# Fitting a minibinder to the helices and loops of a HigA antidote protein

The surface this binder covered was made of target helices and the loops beside them, with greasy side chains lying among charged ones. It belongs to an addiction module antidote protein of the HigA family from Cytophagales, and the sequence used may be just one domain of that protein.

Target sequence: MSNKRIVASDLVPGSVMHPGELLKEELHARNMKQIDLAKILGIAKNVMSEIINGRRNLTPELAVRLEQALEIKAEFWMKYQMAYEIDKIRIKNKKAIQKANISQKAKELLAST

The 75-residue minibinder met this surface mainly through two helices.

Starting binder: GEGEEIPYTPKEIEKIYEAAFEVLSQAKFLGFSKEELKSVYATMNKVVKYGSVKDAIKELKKKFPELRKIKFKYQ

Co-folded model of the target and the binder:
């Protein structure tokens, strides 16, 4: 049987981008203040800050409100959110694999014949 | 009113955001940093505002040669 495999870790991005960073770029392009968007969305200032800084995930409910406020479809916001979550896991798994490989290499060096 | 360049219909604007998602979705596997990805997004947002999606992709490929191997929908 072939040992060759295709695993998700072979498609590991170099970095992750939370949709909040893209939202920040939209606010700049529209000359809109973050606090004003928070008021439009009906969310607290701190919740808005957490989203922008990537510490709180977008929900479908918020994505629909963003669509209404910015005329960018909720589906695009949720695609960015989903990609962010998936990419975080891919990077986490790559780091776990790399840590295991380093440990195995160290064991091999110590067990030199 | 509107004296600025807003040359696009709602469907064309949707294509712009779809194209930006495609570019970002692939650029992240080419070793782009967060700052480079933000620059890609900002470029798409700025250039398409004054041109076409095709022109925006052309400008991106000049600024980031690594993007030349990415295929985009632009019909």

Every structure and binding outcome here was computed, and none was measured in an experiment. Each candidate carried one or more swaps and was compared with the reference, meaning the best design up to that point. Target residues are labelled as such, and all others belong to the binder.

## The target's acidic helix and proline loop

With N45->L, computed binding went up sharply. On the binder's second helix, the asparagine had hydrogen-bonded to target E26. Leucine gave up that bond and rested against target E26 and A29, while L24 picked up contacts with target M17 and Y80. A nonpolar side chain probably suited the alanine and the carbon stem of the glutamate. This candidate became the reference.

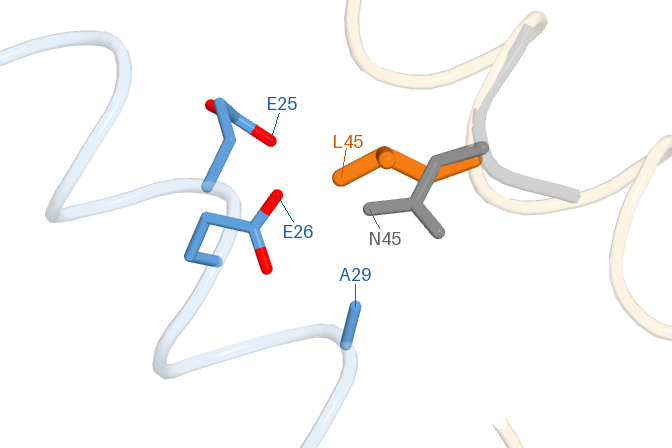
N45->L beside target E25, E26 and A29, with the old side chain in gray, the new one in orange and target residues in blue. Throughout, dashed lines are the polar contacts of just the one model drawn; a bond that most other predictions lack is treated as absent in the text.

K28->F ranked far worse. From the first helix, the lysine had lain against target P13 and formed a salt bridge with target D87, while its backbone bonded to that of target G14. The phenylalanine variant could not be placed reliably, perhaps because its ring offered the aspartate no polar partner.

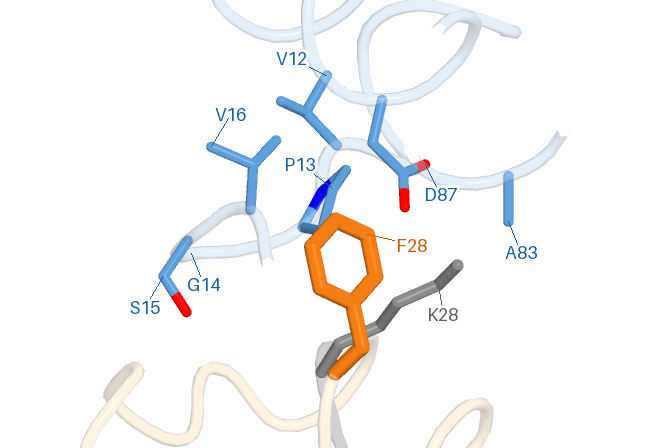
K28->F laid onto the earlier design's pose, near target P13, G14 and D87.

The predicted effect of F29->S + S33->Q + K38->N was strongly negative. Serine lost the phenylalanine's hold on target L11, V12 and P13, and asparagine reduced a salt bridge with target E21 to a hydrogen bond. Loop position 33 only grazed target S15 either way. New contacts with target R5 apparently did not compensate, though the cost could not be assigned to one swap.

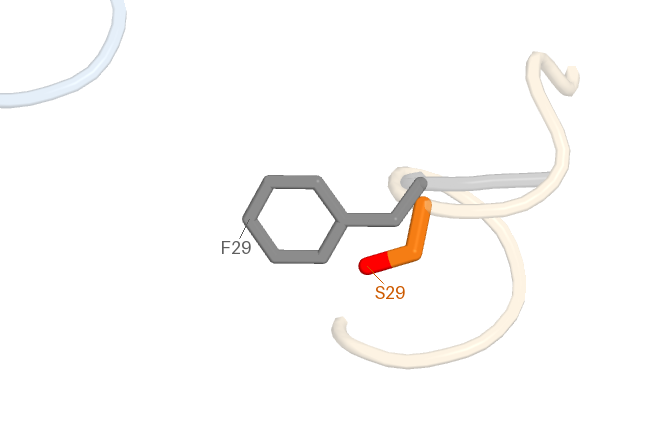
F29->S, with the old binder laid onto the new pose and no target residue close enough to draw.

K28->R left computed binding about level. Arginine preserved the lysine's contacts, including the salt bridge to target D87, but brought its positive charge near target R90. It seemed to do the same job with no net advantage, and the reference kept lysine.

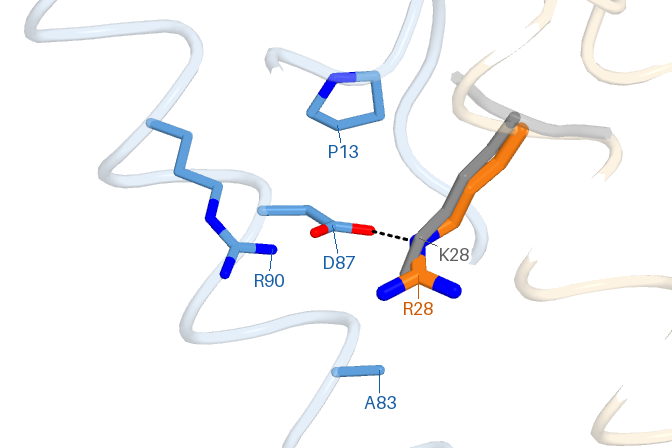
K28->R among target P13, A83, D87 and R90.

L24->V + K34->R + L45->F underperformed in silico by a wide margin. The shorter valine reached target M17 but no longer target L22 or Y80. Phenylalanine merely brushed target E26, and Y41 lost its hydrogen bond to that residue. Since arginine maintained the salt bridge to target E21, the other two swaps were the likelier causes.

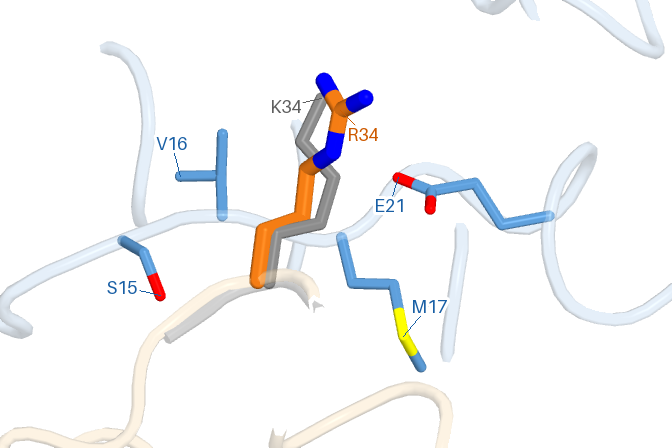
K34->R next to target S15, V16, M17 and E21.

E2->H + G3->W + L45->Y was expected to hurt badly. The new residues near the binder's N terminus made only glancing contact around target R30. Tyrosine still covered target E26 and A29 and even bonded to the glutamate, but Y17 lost its packing against target E26, and L24 left target L22. The larger ring may have disturbed its neighbours, although it was not tested alone.

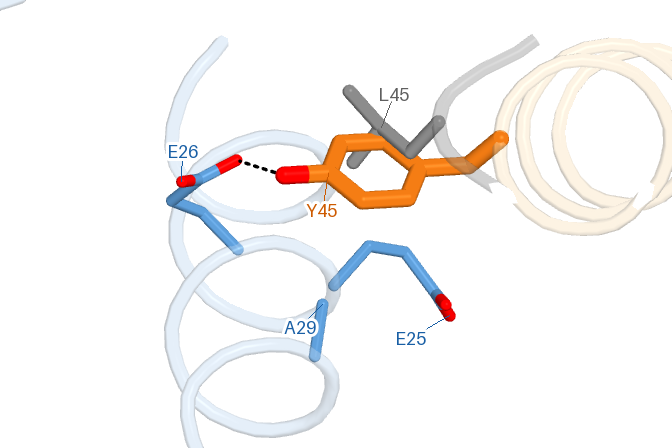
L45->Y alongside target E25, E26 and A29.

## The hydrophobic centre and its charged rim

Computed binding fell steeply with Y17->F. This first-helix tyrosine had nestled against target E26, I72 and F76 and hydrogen-bonded to the glutamate. Phenylalanine retained the packing without the bond. Because the two side chains differ only by a hydroxyl, that bond was very likely important.

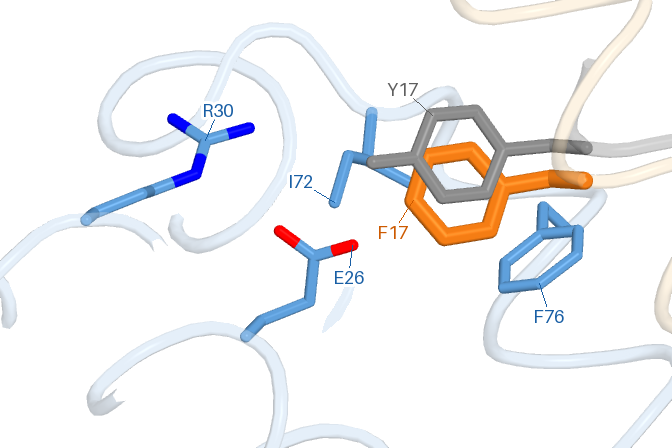
Y17->F with target E26, R30, I72 and F76.

L24->K had a large negative predicted effect. Leucine had sat among target M17, L22 and Y80, and with lysine no dependable binding arrangement emerged. Burying a charge in such a greasy patch means stripping away its water, a plausible source of the penalty.

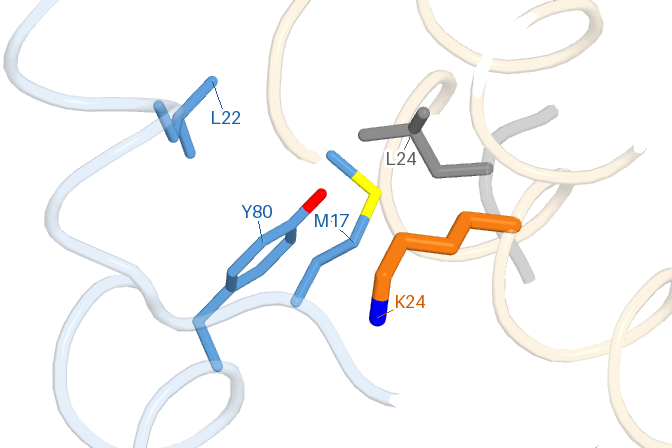
L24->K facing target M17, L22 and Y80.

E4->W + E14->D + K28->H ranked about the same as the reference and was not kept. Tryptophan skimmed target E26 and R30, and aspartate touched target K73 without the earlier salt bridge. Histidine stayed on target P13 and hydrogen-bonded to target D87, suggesting that a polar partner could stand in for lysine. The binder also shifted, so gains and losses may have cancelled.

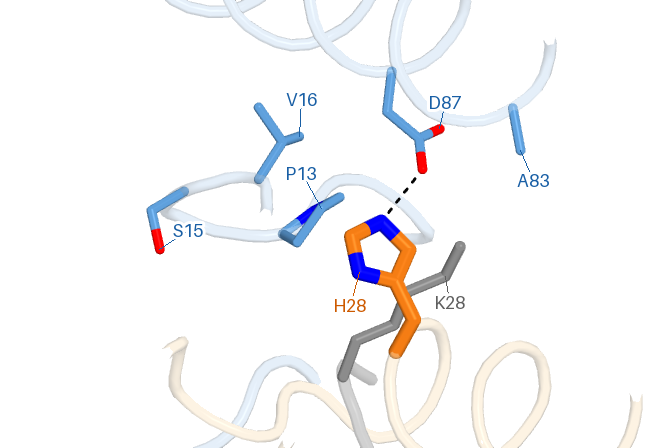
K28->H near target P13, V16 and D87.

K38->E sent computed binding down. The second-helix lysine had paired with target E21, whereas glutamate leaned on target M17 and put a negative charge close to target E21 and E25. Trading attraction for repulsion was the likely cost, despite new contacts with target R5 and I6.

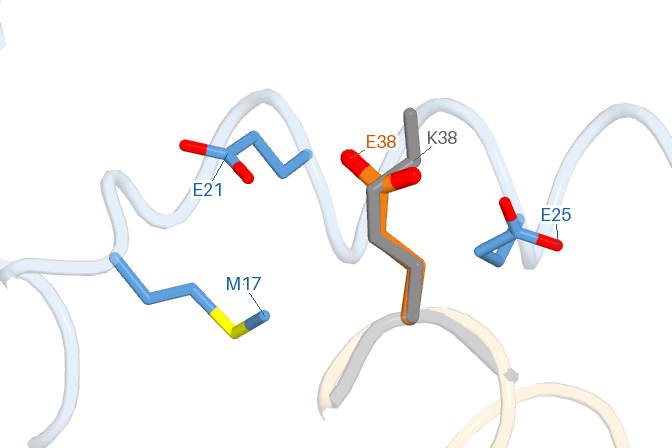
K38->E opposite target M17, E21 and E25.

The candidate carrying L24->F underperformed in silico. Phenylalanine held on to target M17 and Y80 but lost target L22. Being hydrophobic was apparently not enough here, and branched leucine may have fitted the patch better than a flat ring.

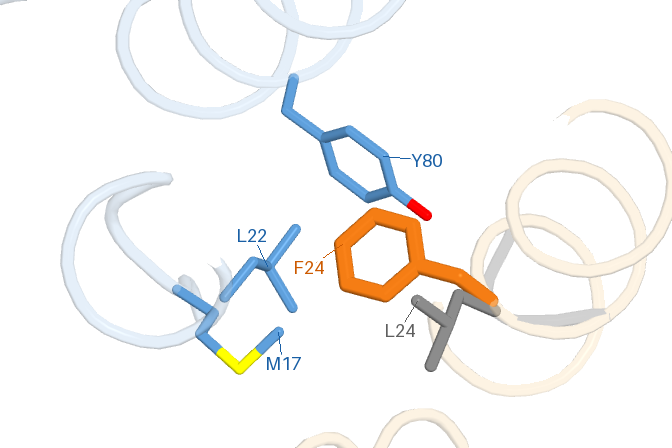
L24->F beside target M17, L22 and Y80.

E14->Y ranked worse. Tyrosine remained against target K73 but could not reproduce the glutamate's salt bridge. The lost negative charge or the added bulk may have mattered more than the bridge itself, which had also been absent from the level-ranking candidate with aspartate here.

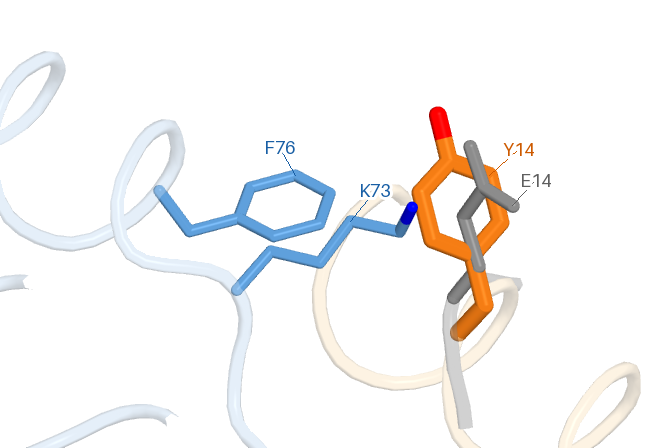
E14->Y next to target K73 and F76.

For Y17->I, the predicted effect was heavily negative. Isoleucine contacted target I72, F76 and Y80 but no longer reached target E26, and L24 came away from target L22 and Y80. As with phenylalanine, hydrophobic contact seemed a poor substitute for the tyrosine's hydrogen bond.

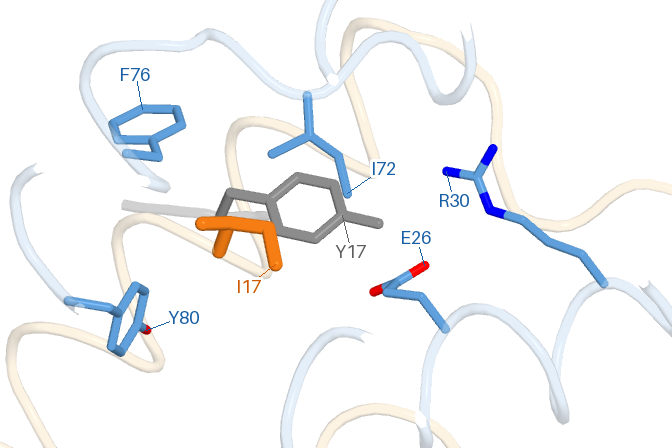
Y17->I amid target E26, I72, F76 and Y80.

## The binder's second helix and the turn leading into it

Y41->N ranked far below the reference. The tyrosine had stretched across target L22, E25, E26 and F76 and, like Y17, hydrogen-bonded to target E26. The asparagine variant had no trustworthy placement. Its small side chain probably could neither fill that space nor reach the glutamate.

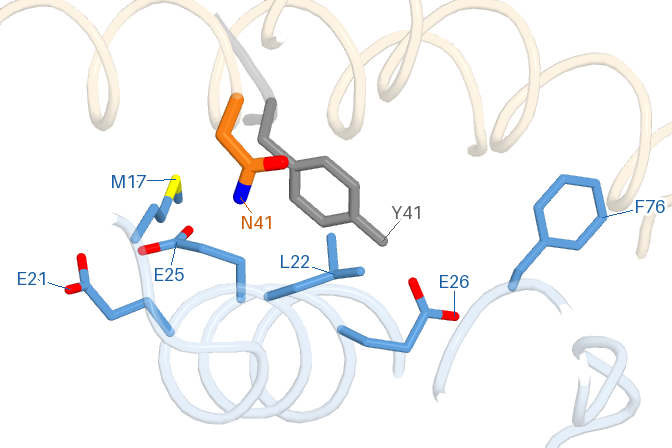
Y41->N with target L22, E25, E26 and F76.

E14->D + E18->D + F29->W outperformed the reference in silico. At the end of the first helix, tryptophan kept the contacts with target L11, V12 and P13, extended to target A8 and R90, and formed a backbone hydrogen bond with that alanine. D14 held the salt bridge to target K73, while D18 just grazed target K79. The broader ring was a plausible contributor, but no candidate isolated it. All three swaps entered the reference.

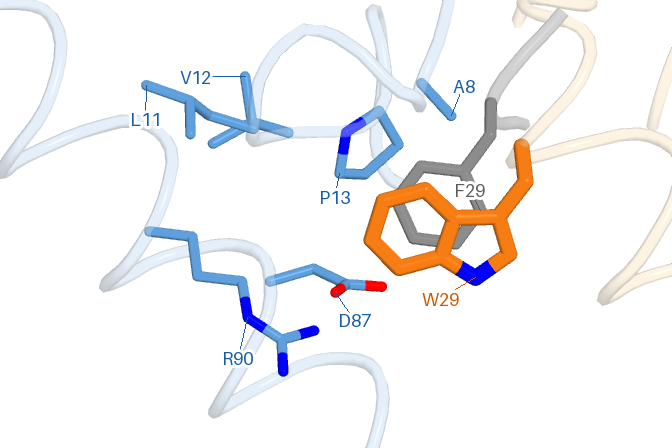
F29->W against target A8, L11, V12, P13 and R90.

With Y41->I, computed binding dropped a long way. Isoleucine touched target M17, L22 and E25, but the contact with target F76 and the hydrogen bond to target E26 disappeared, and the binder shifted. Both replacements at this position pointed to a need for tyrosine's long ring and polar tip.

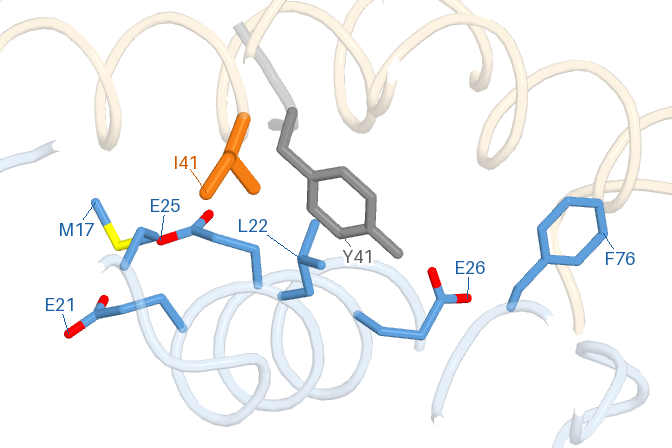
Y41->I near target M17, L22, E25, E26 and F76.

K34->V was expected to help, and it joined the reference. At the start of the second helix, lysine had contacted target M17, formed a salt bridge with target E21 and made a backbone hydrogen bond to target S15. Valine kept only the methionine contact, and the binder also let go of target R5. A small nonpolar group is a reasonable neighbour for methionine, but these contacts did not explain the gain.

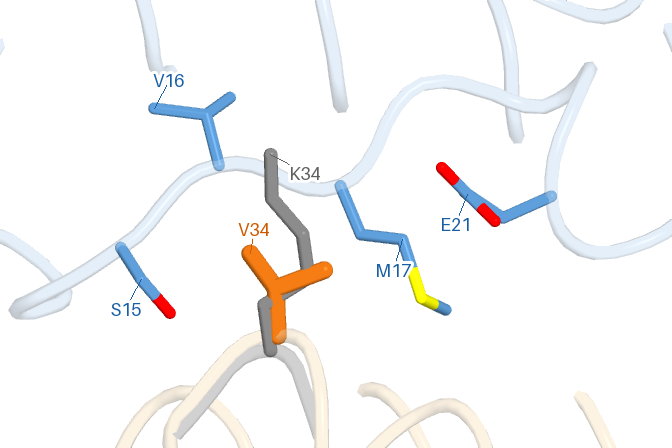
K34->V alongside target S15, V16, M17 and E21.

Y17->L + K28->G + K38->V ranked much worse and gave no reliable model of the complex. Together, the swaps removed the groups that had paired with target E26, D87 and E21, respectively. Each position had already been sensitive on its own, so all three may have contributed.

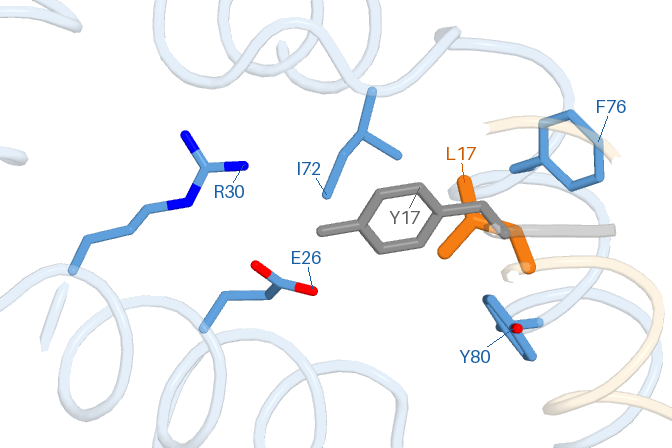
Y17->L with target E26, I72, F76 and Y80.

## The interface as a whole

The best design combined N45->L + E14->D + E18->D + F29->W + K34->V. It ranked far better than the start, and its interface was predicted with confidence.

Final binder: GEGEEIPYTPKEIDKIYDAAFEVLSQAKWLGFSVEELKSVYATMLKVVKYGSVKDAIKELKKKFPELRKIKFKYQ

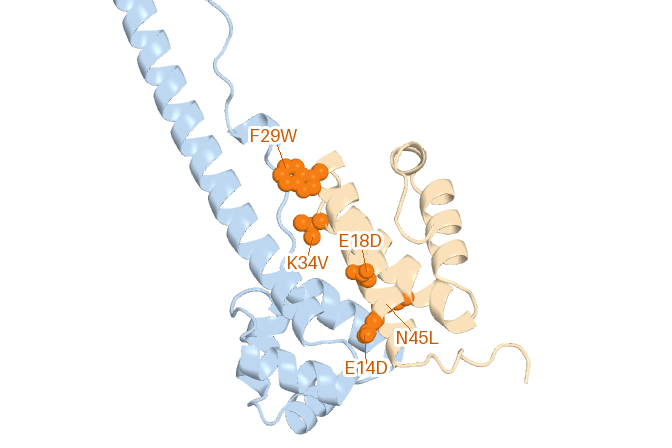
The final complex, with the target in pale blue, the binder in pale orange and side chains that differ from the start as orange spheres.

Above all, the predictions favored tyrosines at binder positions 17 and 41, each resting its ring on hydrophobic target surface while hydrogen-bonding to target E26. Around them, they preferred nonpolar side chains of fitting size: leucine at 24 against target L22, leucine at 45 against target A29, and valine at 34 against target M17. A large aromatic at 29 appeared to suit target L11, V12 and P13, though that evidence came only from combined swaps.

At the rim, the predictions favored lysine at 38 for target E21, an acidic residue at 14 near target K73, and a positive or hydrogen-bonding side chain at 28 for target D87. The salt bridge from position 34, by contrast, was dispensable. The changes to avoid were replacing either tyrosine, putting lysine or phenylalanine at 24, leaving target D87 without a polar partner, and placing an acid at 38. Aromatic rings at 45 also warranted caution, having appeared only in combinations that ranked far worse.